Student: The target is a DsbA family protein from Alphaproteobacteria: MIPHLVYFADPMCSWCWGFSPAIDAIARSHPDLPIRLVLGGLRPFTETPMDEQAKAKTRQHWQHVEAASGQPFDYGFFDRESFVYDTEPAARAVVAARRLDAGHAFPLNRRIAHAFYAENRDVTDPNVLISLAAEEGLEAEAFAAVLNDDATREETLADFAVSQASGVTGFPTLVAGPAAENRADYVAVAIGFRQTEAVLEAVGQFLRNNAS

The starting nanobody, numbered sequentially along its chain, is: DVQLVESGGGLVQPGGSLRLSCAASGRISFGTPMGWFRQAPGKEREFVVAIIGRIIIFDAVSLEGRFTISRDNAKNTVYLQINSLRPEDTAVYYCASAKYPDLRYASIPESYDYWGQGTLVTVSS

Predicted complex (target, then binder):
């Protein structure tokens, strides 16, 4: 099996948004190294709107991510009165893109995160998700159909289950494999947010240890 | 409840190799975290390597490739292969397991629920 990375992420995870520069740097430095995306399910199927205490805690959290990562945030998000932070629709949109054209999964994942954090768009709204998919070159009617397909919902749940079975309880998580000595196993490269330079060094070390 | 028994320790020359075994009793599933720790004389117990499902978590030093972890599900046993042994590898080696898979805590001894009694590895100087 050819060496590759597996990236456990969620487009509505703030630390994944903060981690975007590290993923971008890997793609630039190692253009022939495949990265497979698994949608981890940060808080899927949440039904309770954010109260003022939850908003205050989340605002402080976004400020921390911005300071650590340099990624932009639109704090106008916190002016929403009744936002339900359900991460399933956006994760399912990325799975729908994957089902239509595997090459669109990462671009749409990145586009959704940018829309949510930097543009204050409601990415739990299917109409917003369809519009973002169209911006990324997916045909709007085909995407909407796949987004609503029971098979897409089931595949999204399967991604969540893979994450849980792997011991992934937080995002981002990045693993590299297969490790040459173990033939079928993966080595953790990042468990949680790490600075870009540290992530690049860990990927480089894995590749040196597993040179073919 | 899980009981863990380490074996395979002993006296070896520098540059040699050892394979440590950790036989588990009770119920161990594919996703059960299994870790190796070591404690040198006068030192704190330190993390070596762990495996959860297919994901291996090394301490940074262990990424040098001298330590290899593997699992034999049929025998309910986890192995630690130690190559190119050095005097500073002298320690009691402990196998541990945790009830719940969580990569974030794989290197944290307090996150492990079951511990073996340890096996001594001595590398002569």
């Amino acid at each position: 099996m050819i060496p590759h990375l597996v990236y456990f992420a969620d487009p509505m995870c703030s630390w994944c948004w903060g981690f975007s520069p590290a993923i971008d740097a890997i793609a630039r430095s190692h253009p022939d190294l495949p990265i497979r995306l698994v949608l981890g399910g940060l808080r899927p199927f949440t039904e309770t709107p954010m109260d003022e205490q939850a908003k205050a805690k989340t605002r402080q959290h976004w400020q921390h991510v911005e300071a650590a990562s340099g990624q932009p945030f639109d704090y106008g998000f916190f002016d929403r009165e009744s936002f339900v932070y359900d991460t399933e629709p956006a994760a399912r949109a990325v799975v729908a893109a994957r089902r239509l054209d595997a090459g669109h999964a990462f671009p749409l994942n990145r586009r959704i995160a940018h829309a949510f954090y930097a543009e204050n768009r409601d990415v739990t709204d299917p109409n917003v998700l369809i519009s973002l998919a169209a911006e990324e070159g997916l045909e709007a009617e085909a995407f909407a159909a796949v987004l609503n397909d029971d098979a897409t919902r089931e595949e999204t749940l399967a991604d969540f289950a893979v994450s849980q079975a792997s011991g992934v309880t937080g995002f981002p998580t990045l693993v590299a494999g297969p490790a040459a000595e173990n033939r079928a196993d993966y080595v953790a490269v990042a468990i949680g947010f790490r600075q870009t330079e540290a992530v690049l060094e860990a990927v480089g070390q894995f590749l040196r240890n597993n040179a073919s | 409840d899980v009981q863990l028994v380490e074996s395979g320790g002993g006296l070896v020359q520098p540059g040699g190799s050892l394979r440590l075994s950790c036989a588990a009793s009770g119920r161990i599933s594919f996703g059960t975290p299994m870790g190796w720790f070591r404690q040198a004389p006068g030192k704190e117990r330190e993390f070596v390597v762990a495996i959860i499902g297919r994901i291996i978590i090394f301490d940074a030093v262990s990424l040098e490739g001298r330590f290899t972890i593997s699992r034999d599900n049929a025998k309910n046993t986890v192995y630690l292969q130690i190559n190119s042994l050095r005097p500073e590898d002298t320690a009691v080696y402990y196998c541990a397991s945790a009830k719940y898979p969580d990569l974030r805590y794989a290197s944290i001894p307090e996150s492990y629920d079951y511990w073996g009694q340890g096996t001594l590895v001595t590398v002569s100087s």

Tutor: None of these binders has been made or tested, so all structures and binding effects are predictions.

Student: The first trial makes the replacements I55V, I56V and L103F. What happens?

Tutor: In CDR2, I55 rests against target S166 and V175, while I56 touches target D185 and forms backbone hydrogen bonds with Y186 and A188. In CDR3, L103 bonds to the backbone of target G167 and lies against G167, V168 and I191. The trial is predicted to weaken binding greatly, and no reliable pose emerges. The valines may leave gaps, or the phenylalanine may crowd its site.

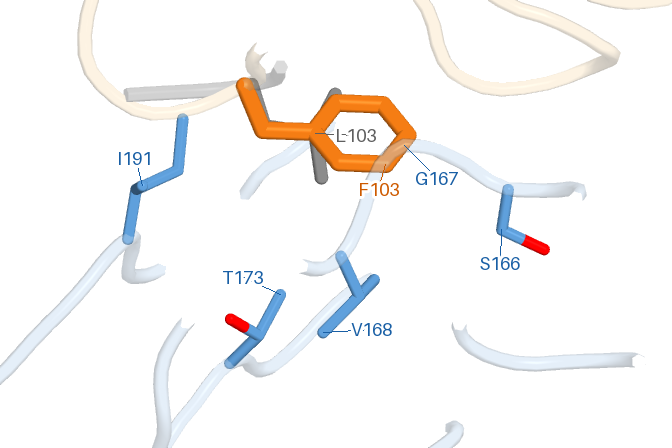
L103F laid onto the earlier pose near target G167, V168 and I191, with the old side chain gray, the new one orange and target residues blue. Throughout, dashed lines are the polar contacts of just the one model drawn; the description keeps to bonds found in a majority of the models.

Student: What about I56T with D102Y?

Tutor: I56 pairs with the target's strand, and D102 in CDR3 touches and hydrogen-bonds to target T169. This pair is predicted to weaken binding sharply. T56 keeps the backbone bonds but loses target D185. Y102 still touches T169, but neither it nor the binder's R104 bonds to it. Lost packing and lost polar contacts could both matter.

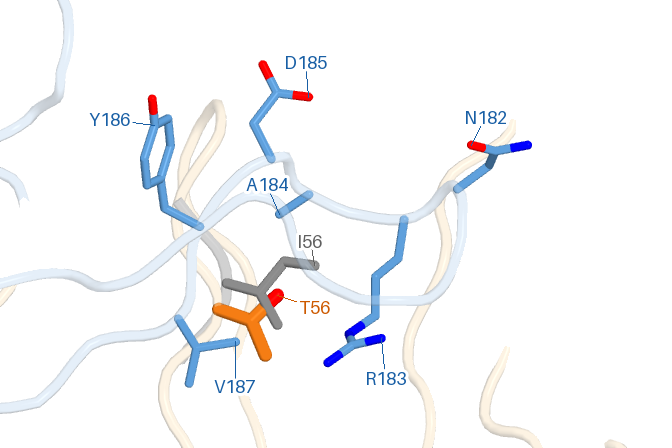
I56T beside target D185, Y186 and V187.

Student: And I28T with Y100K?

Tutor: Neither I28 in CDR1 nor Y100 in CDR3 has a steady hold on the target. Predicted binding is about unchanged. The new residues make no lasting contact either, which probably explains the tolerance, although the binder's I55 slips off target S166. The working design remains the starting sequence.

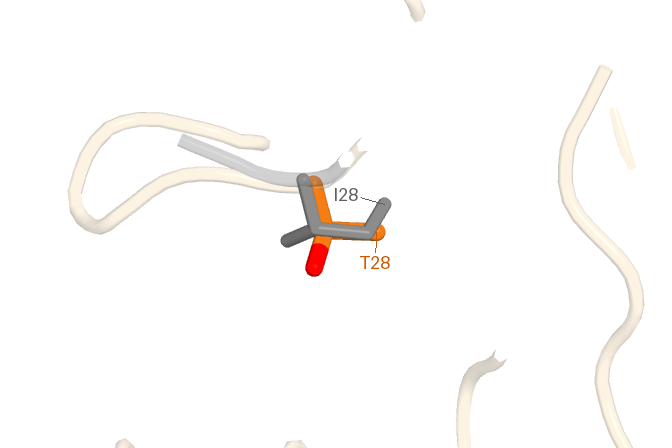
I28T, with no target residue close enough to draw.

Student: How do I51L, I55A and L103I fare?

Tutor: I51 in CDR2 grazes target D185, while I55 and L103 supply nonpolar packing against target V175 and I191, respectively. Together the replacements are predicted to weaken binding severely, with no dependable pose. Alanine removes much of a side chain, and isoleucine branches closer to the backbone than leucine, so either could spoil the fit.

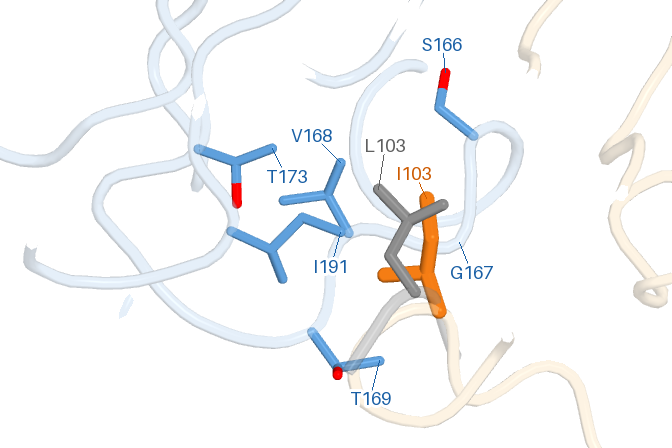
L103I laid onto the earlier pose near target G167, V168 and I191.

Student: Suppose CDR3 takes P101E, D102T and R104G.

Tutor: P101 brushes target G167 and T169, and both D102 and R104 hydrogen-bond to T169. That is predicted to weaken binding greatly. The binder finds no convincing placement. Losing a rigid proline and gaining a glycine may loosen the loop just as its polar side chains are altered.

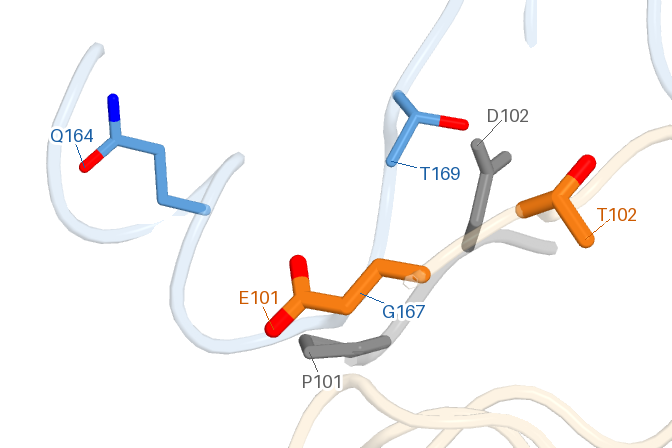
P101E and D102T near target Q164, G167 and T169.

Student: What comes of I56V with R104M?

Tutor: I56 lies against target D185, and R104 bonds to target T169. The pair is predicted to weaken binding heavily, leaving the pose uncertain. Methionine is long but lacks arginine's hydrogen-bond donors. However, I56V also appeared in the first trial, so I cannot single out R104M.

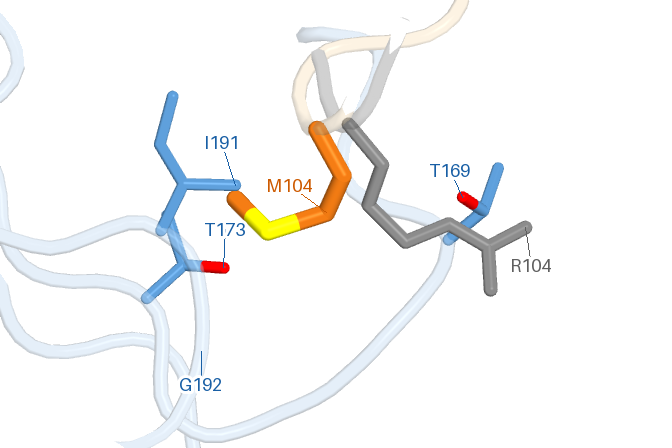
R104M laid onto the earlier pose near target T169 and I191.

Student: And R54K with D102W?

Tutor: R54 in CDR2 bonds to the backbone of target A184 and pairs backbone to backbone with Y186. D102 bonds to target T169. These replacements are predicted to weaken binding greatly, and no trustworthy complex forms. Lysine keeps the charge but not arginine's shape, while tryptophan, like tyrosine earlier, may suit the small polar T169 poorly.

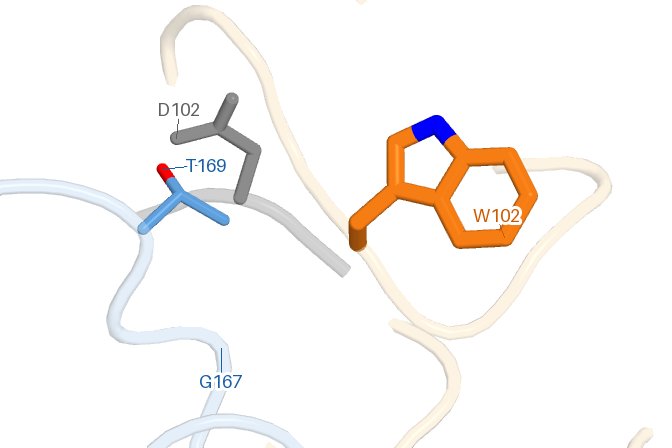
D102W laid onto the earlier pose near target G167 and T169.

Student: Next comes I55D with I56L.

Tutor: These neighboring isoleucines cover target S166, V175 and D185. Replacing them is predicted to weaken binding drastically. The binder adopts a different pose, with L56 against target R36 and D55 only skimming it. A charge beside nonpolar V175 plausibly disfavors the original site, though leucine's shape may contribute.

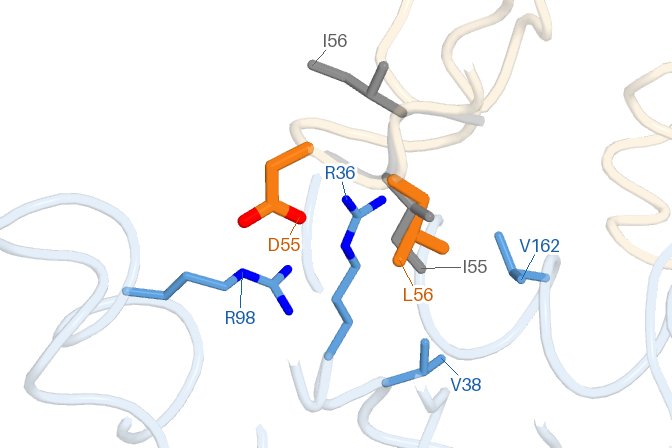
I56L and I55D near target R36, with the old binder laid onto the new pose.

Student: What do I56H, I57N and L103H do?

Tutor: I56 runs along the target's strand, and both I57 in CDR2 and L103 lean on target I191. The combination is predicted to weaken binding by a wide margin, with no settled pose. All three become more polar, which probably suits the greasy surface around I191 badly.

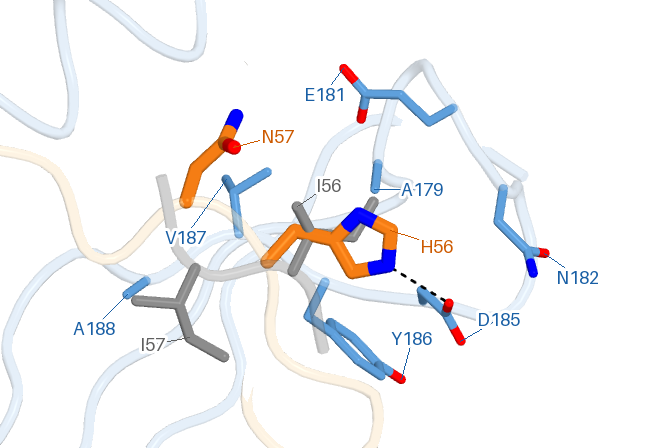
I56H and I57N near target D185, Y186, V187 and A188.

Student: How about I52V with I57V?

Tutor: I52 in CDR2 lightly touches target S166 and G167, and I57 meets target I191. This trial is predicted to strengthen binding, and it becomes the working design. The valines keep those same contacts, so the contacts do not explain the gain. Slightly smaller side chains that stay branched and nonpolar may fit more comfortably.

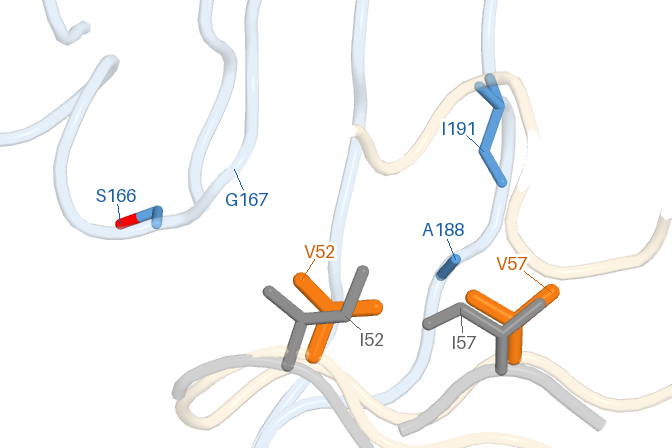
I57V and I52V near target S166, G167, A188 and I191.

Student: From there, what about R54Y, I56F and L103N?

Tutor: R54 and I56 pair with the backbone of target Y186, while L103 bonds to target G167 and touches I191. The set is predicted to weaken binding greatly, and its pose is unresolved. Aromatic rings might crowd the paired strands, and asparagine is a poor substitute for leucine's nonpolar surface.

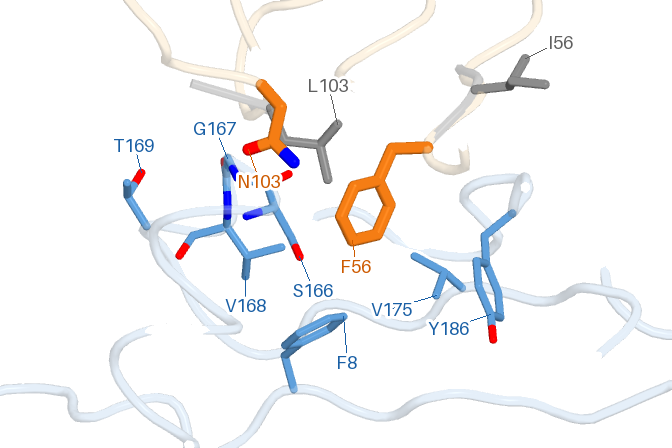
I56F and L103N laid onto the earlier pose near target G167, V168 and Y186.

Student: And V52L, R54V and P101N?

Tutor: V52 grazes target S166 and G167, R54 pairs with target Y186, and P101 grazes target G167 and T169. They are predicted to weaken binding, though less severely. L52 has no steady contact, and N101 brushes target A165, S166 and G167. V54 keeps the backbone bond, which evidently does not require arginine. The cost may lie in altered loop shapes.

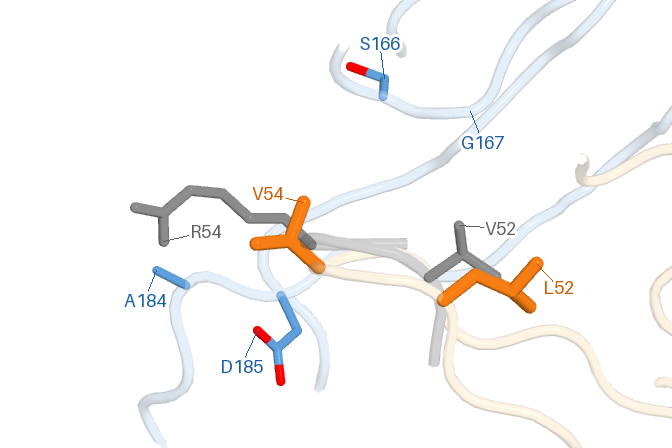
R54V and V52L near target S166, G167, A184 and D185.

Student: What follows from G53S, F58Y and Y105L?

Tutor: G53 in CDR2 and Y105 in CDR3 make no lasting target contact, while F58 in CDR2 lies on target V187. The trio is predicted to strengthen binding, so all three join the working design. S53 now hydrogen-bonds to the backbone of target A165 and nestles against S166, both in a helix. Y58 stays on V187, and L105 makes no steady contact. Serine's new bond is an attractive explanation, but no trial isolates it.

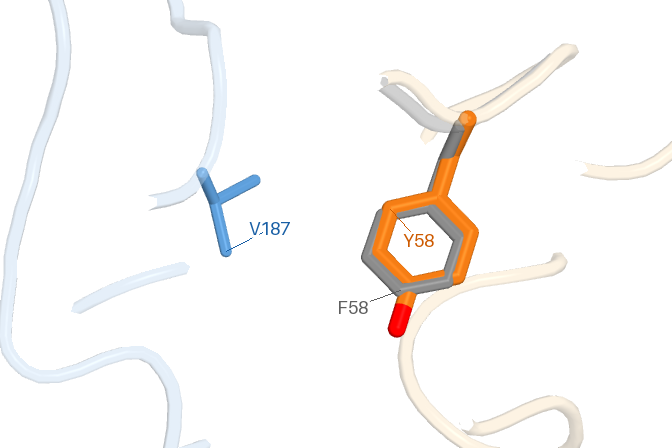
F58Y beside target V187.

Student: How do F30S, K99L and P101V compare with that?

Tutor: F30 in CDR1 and K99 in CDR3 have no steady target contact, and P101 only skims target G167 and T169. The trial is predicted to weaken binding. None of the new residues engages the target steadily. The binder's D102 loses its packing on target T169, and L103 loses its packing on G167 and V168, suggesting that CDR3 has shifted.

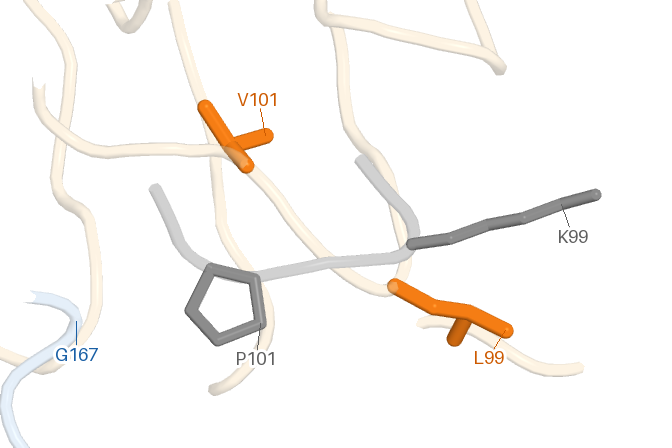
P101V and K99L near target G167.

Student: What about S29T, K99L and S111G?

Tutor: S29 in CDR1, like K99 and S111 in CDR3, forms no lasting contact. Binding is predicted to stay much the same, so the working design stands. The new residues also stay out of the interface, though the binder's R104 gains a bond to the backbone of target T169. K99L now looks a less likely cause of the previous loss.

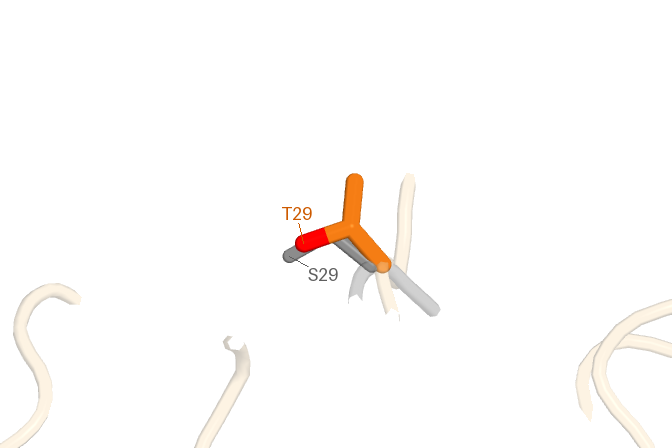
S29T, with no target residue near enough to show.

Student: And R54L, I56S and R104P?

Tutor: R54 and I56 pair with the target's strand, and R104 bonds to target T169 while lying against T169 and I191. These are predicted to weaken binding profoundly, with no credible pose. Serine offers little packing, and proline both removes arginine's reach and constrains the backbone, so several causes are plausible.

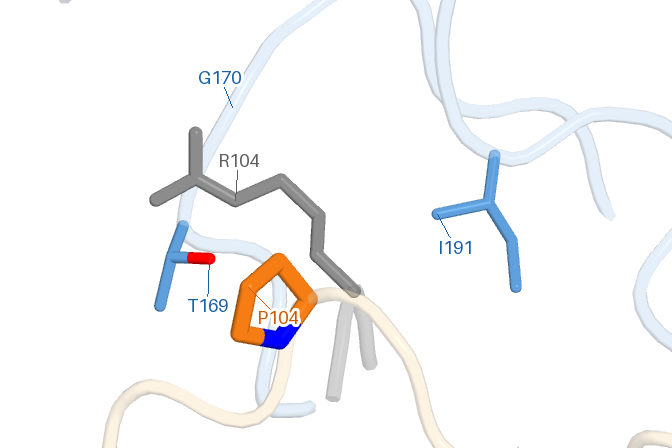
R104P laid onto the earlier pose near target T169, G170 and I191.

Student: What if F30S and P101V come without K99L?

Tutor: F30 has no steady contact, and P101 sits at the edge of target G167 and T169. This pair is predicted to weaken binding too. Neither new residue holds the target. The binder's S53 loses its bond to target A165, and D102 and L103 lose packing on target T169 and G167, respectively. The loss therefore does not need K99L.

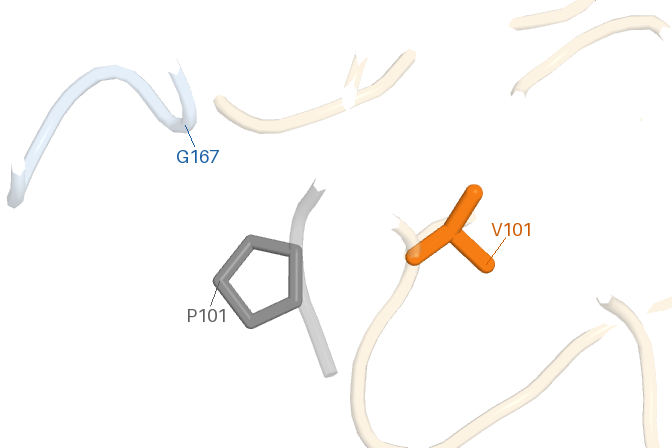
P101V near target G167.

Student: And S29T with P101V?

Tutor: S29 makes no steady contact, while P101 has its light touch on target G167 and T169. Again the trial is predicted to weaken binding. T29 and V101 make no lasting contact, and the binder's D102 and L103 lose packing along target G167 to T169. P101V is never tried alone, but it accompanies this pattern each time, and S29T was tolerated earlier. Proline probably holds its neighbors in position.

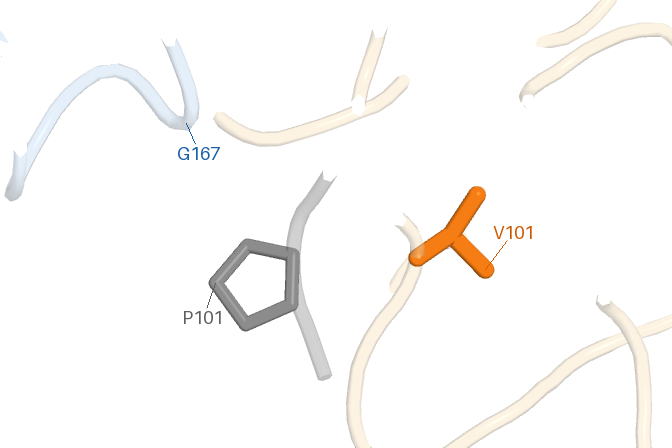
P101V beside target G167.

Student: Which design is best overall?

Tutor: The working design carrying I52V, G53S, I57V, F58Y and Y105L. It is predicted to bind more strongly than the start, and its modelled interface is confident: DVQLVESGGGLVQPGGSLRLSCAASGRISFGTPMGWFRQAPGKEREFVVAIVSRIIVYDAVSLEGRFTISRDNAKNTVYLQINSLRPEDTAVYYCASAKYPDLRLASIPESYDYWGQGTLVTVSS

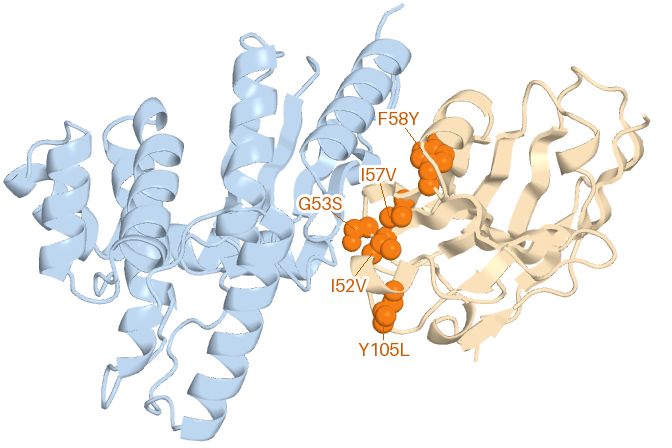
The final complex, with the target pale blue, the binder pale orange and side chains that differ from the start as orange spheres.

Student: So what does this target want from a binder?

Tutor: The predictions favor a CDR2 that pairs with the target's strand, through the backbone of binder R54 and I56 to target Y186 and A188. Around that pairing, they favor branched nonpolar side chains: I55 on target V175 and A188, I56 on D185, and V57 on I191. The best design also has valine at 52, an aromatic ring at 58 on target V187, and a small polar serine at 53 reaching target A165.

In CDR3, they favor D102 and R104 hydrogen-bonding to target T169, leucine at 103 against target G167, V168 and I191, and proline at 101, apparently to shape the loop. Binder positions 28, 29, 99, 100 and 111 tolerated the replacements tried.

The predictions argue against shrinking or reshaping binder I55, I56 and L103, making them polar, putting large rings at 102, or giving up P101 or R104. Because the replacements came in groups, these warnings apply most firmly to the combinations tried.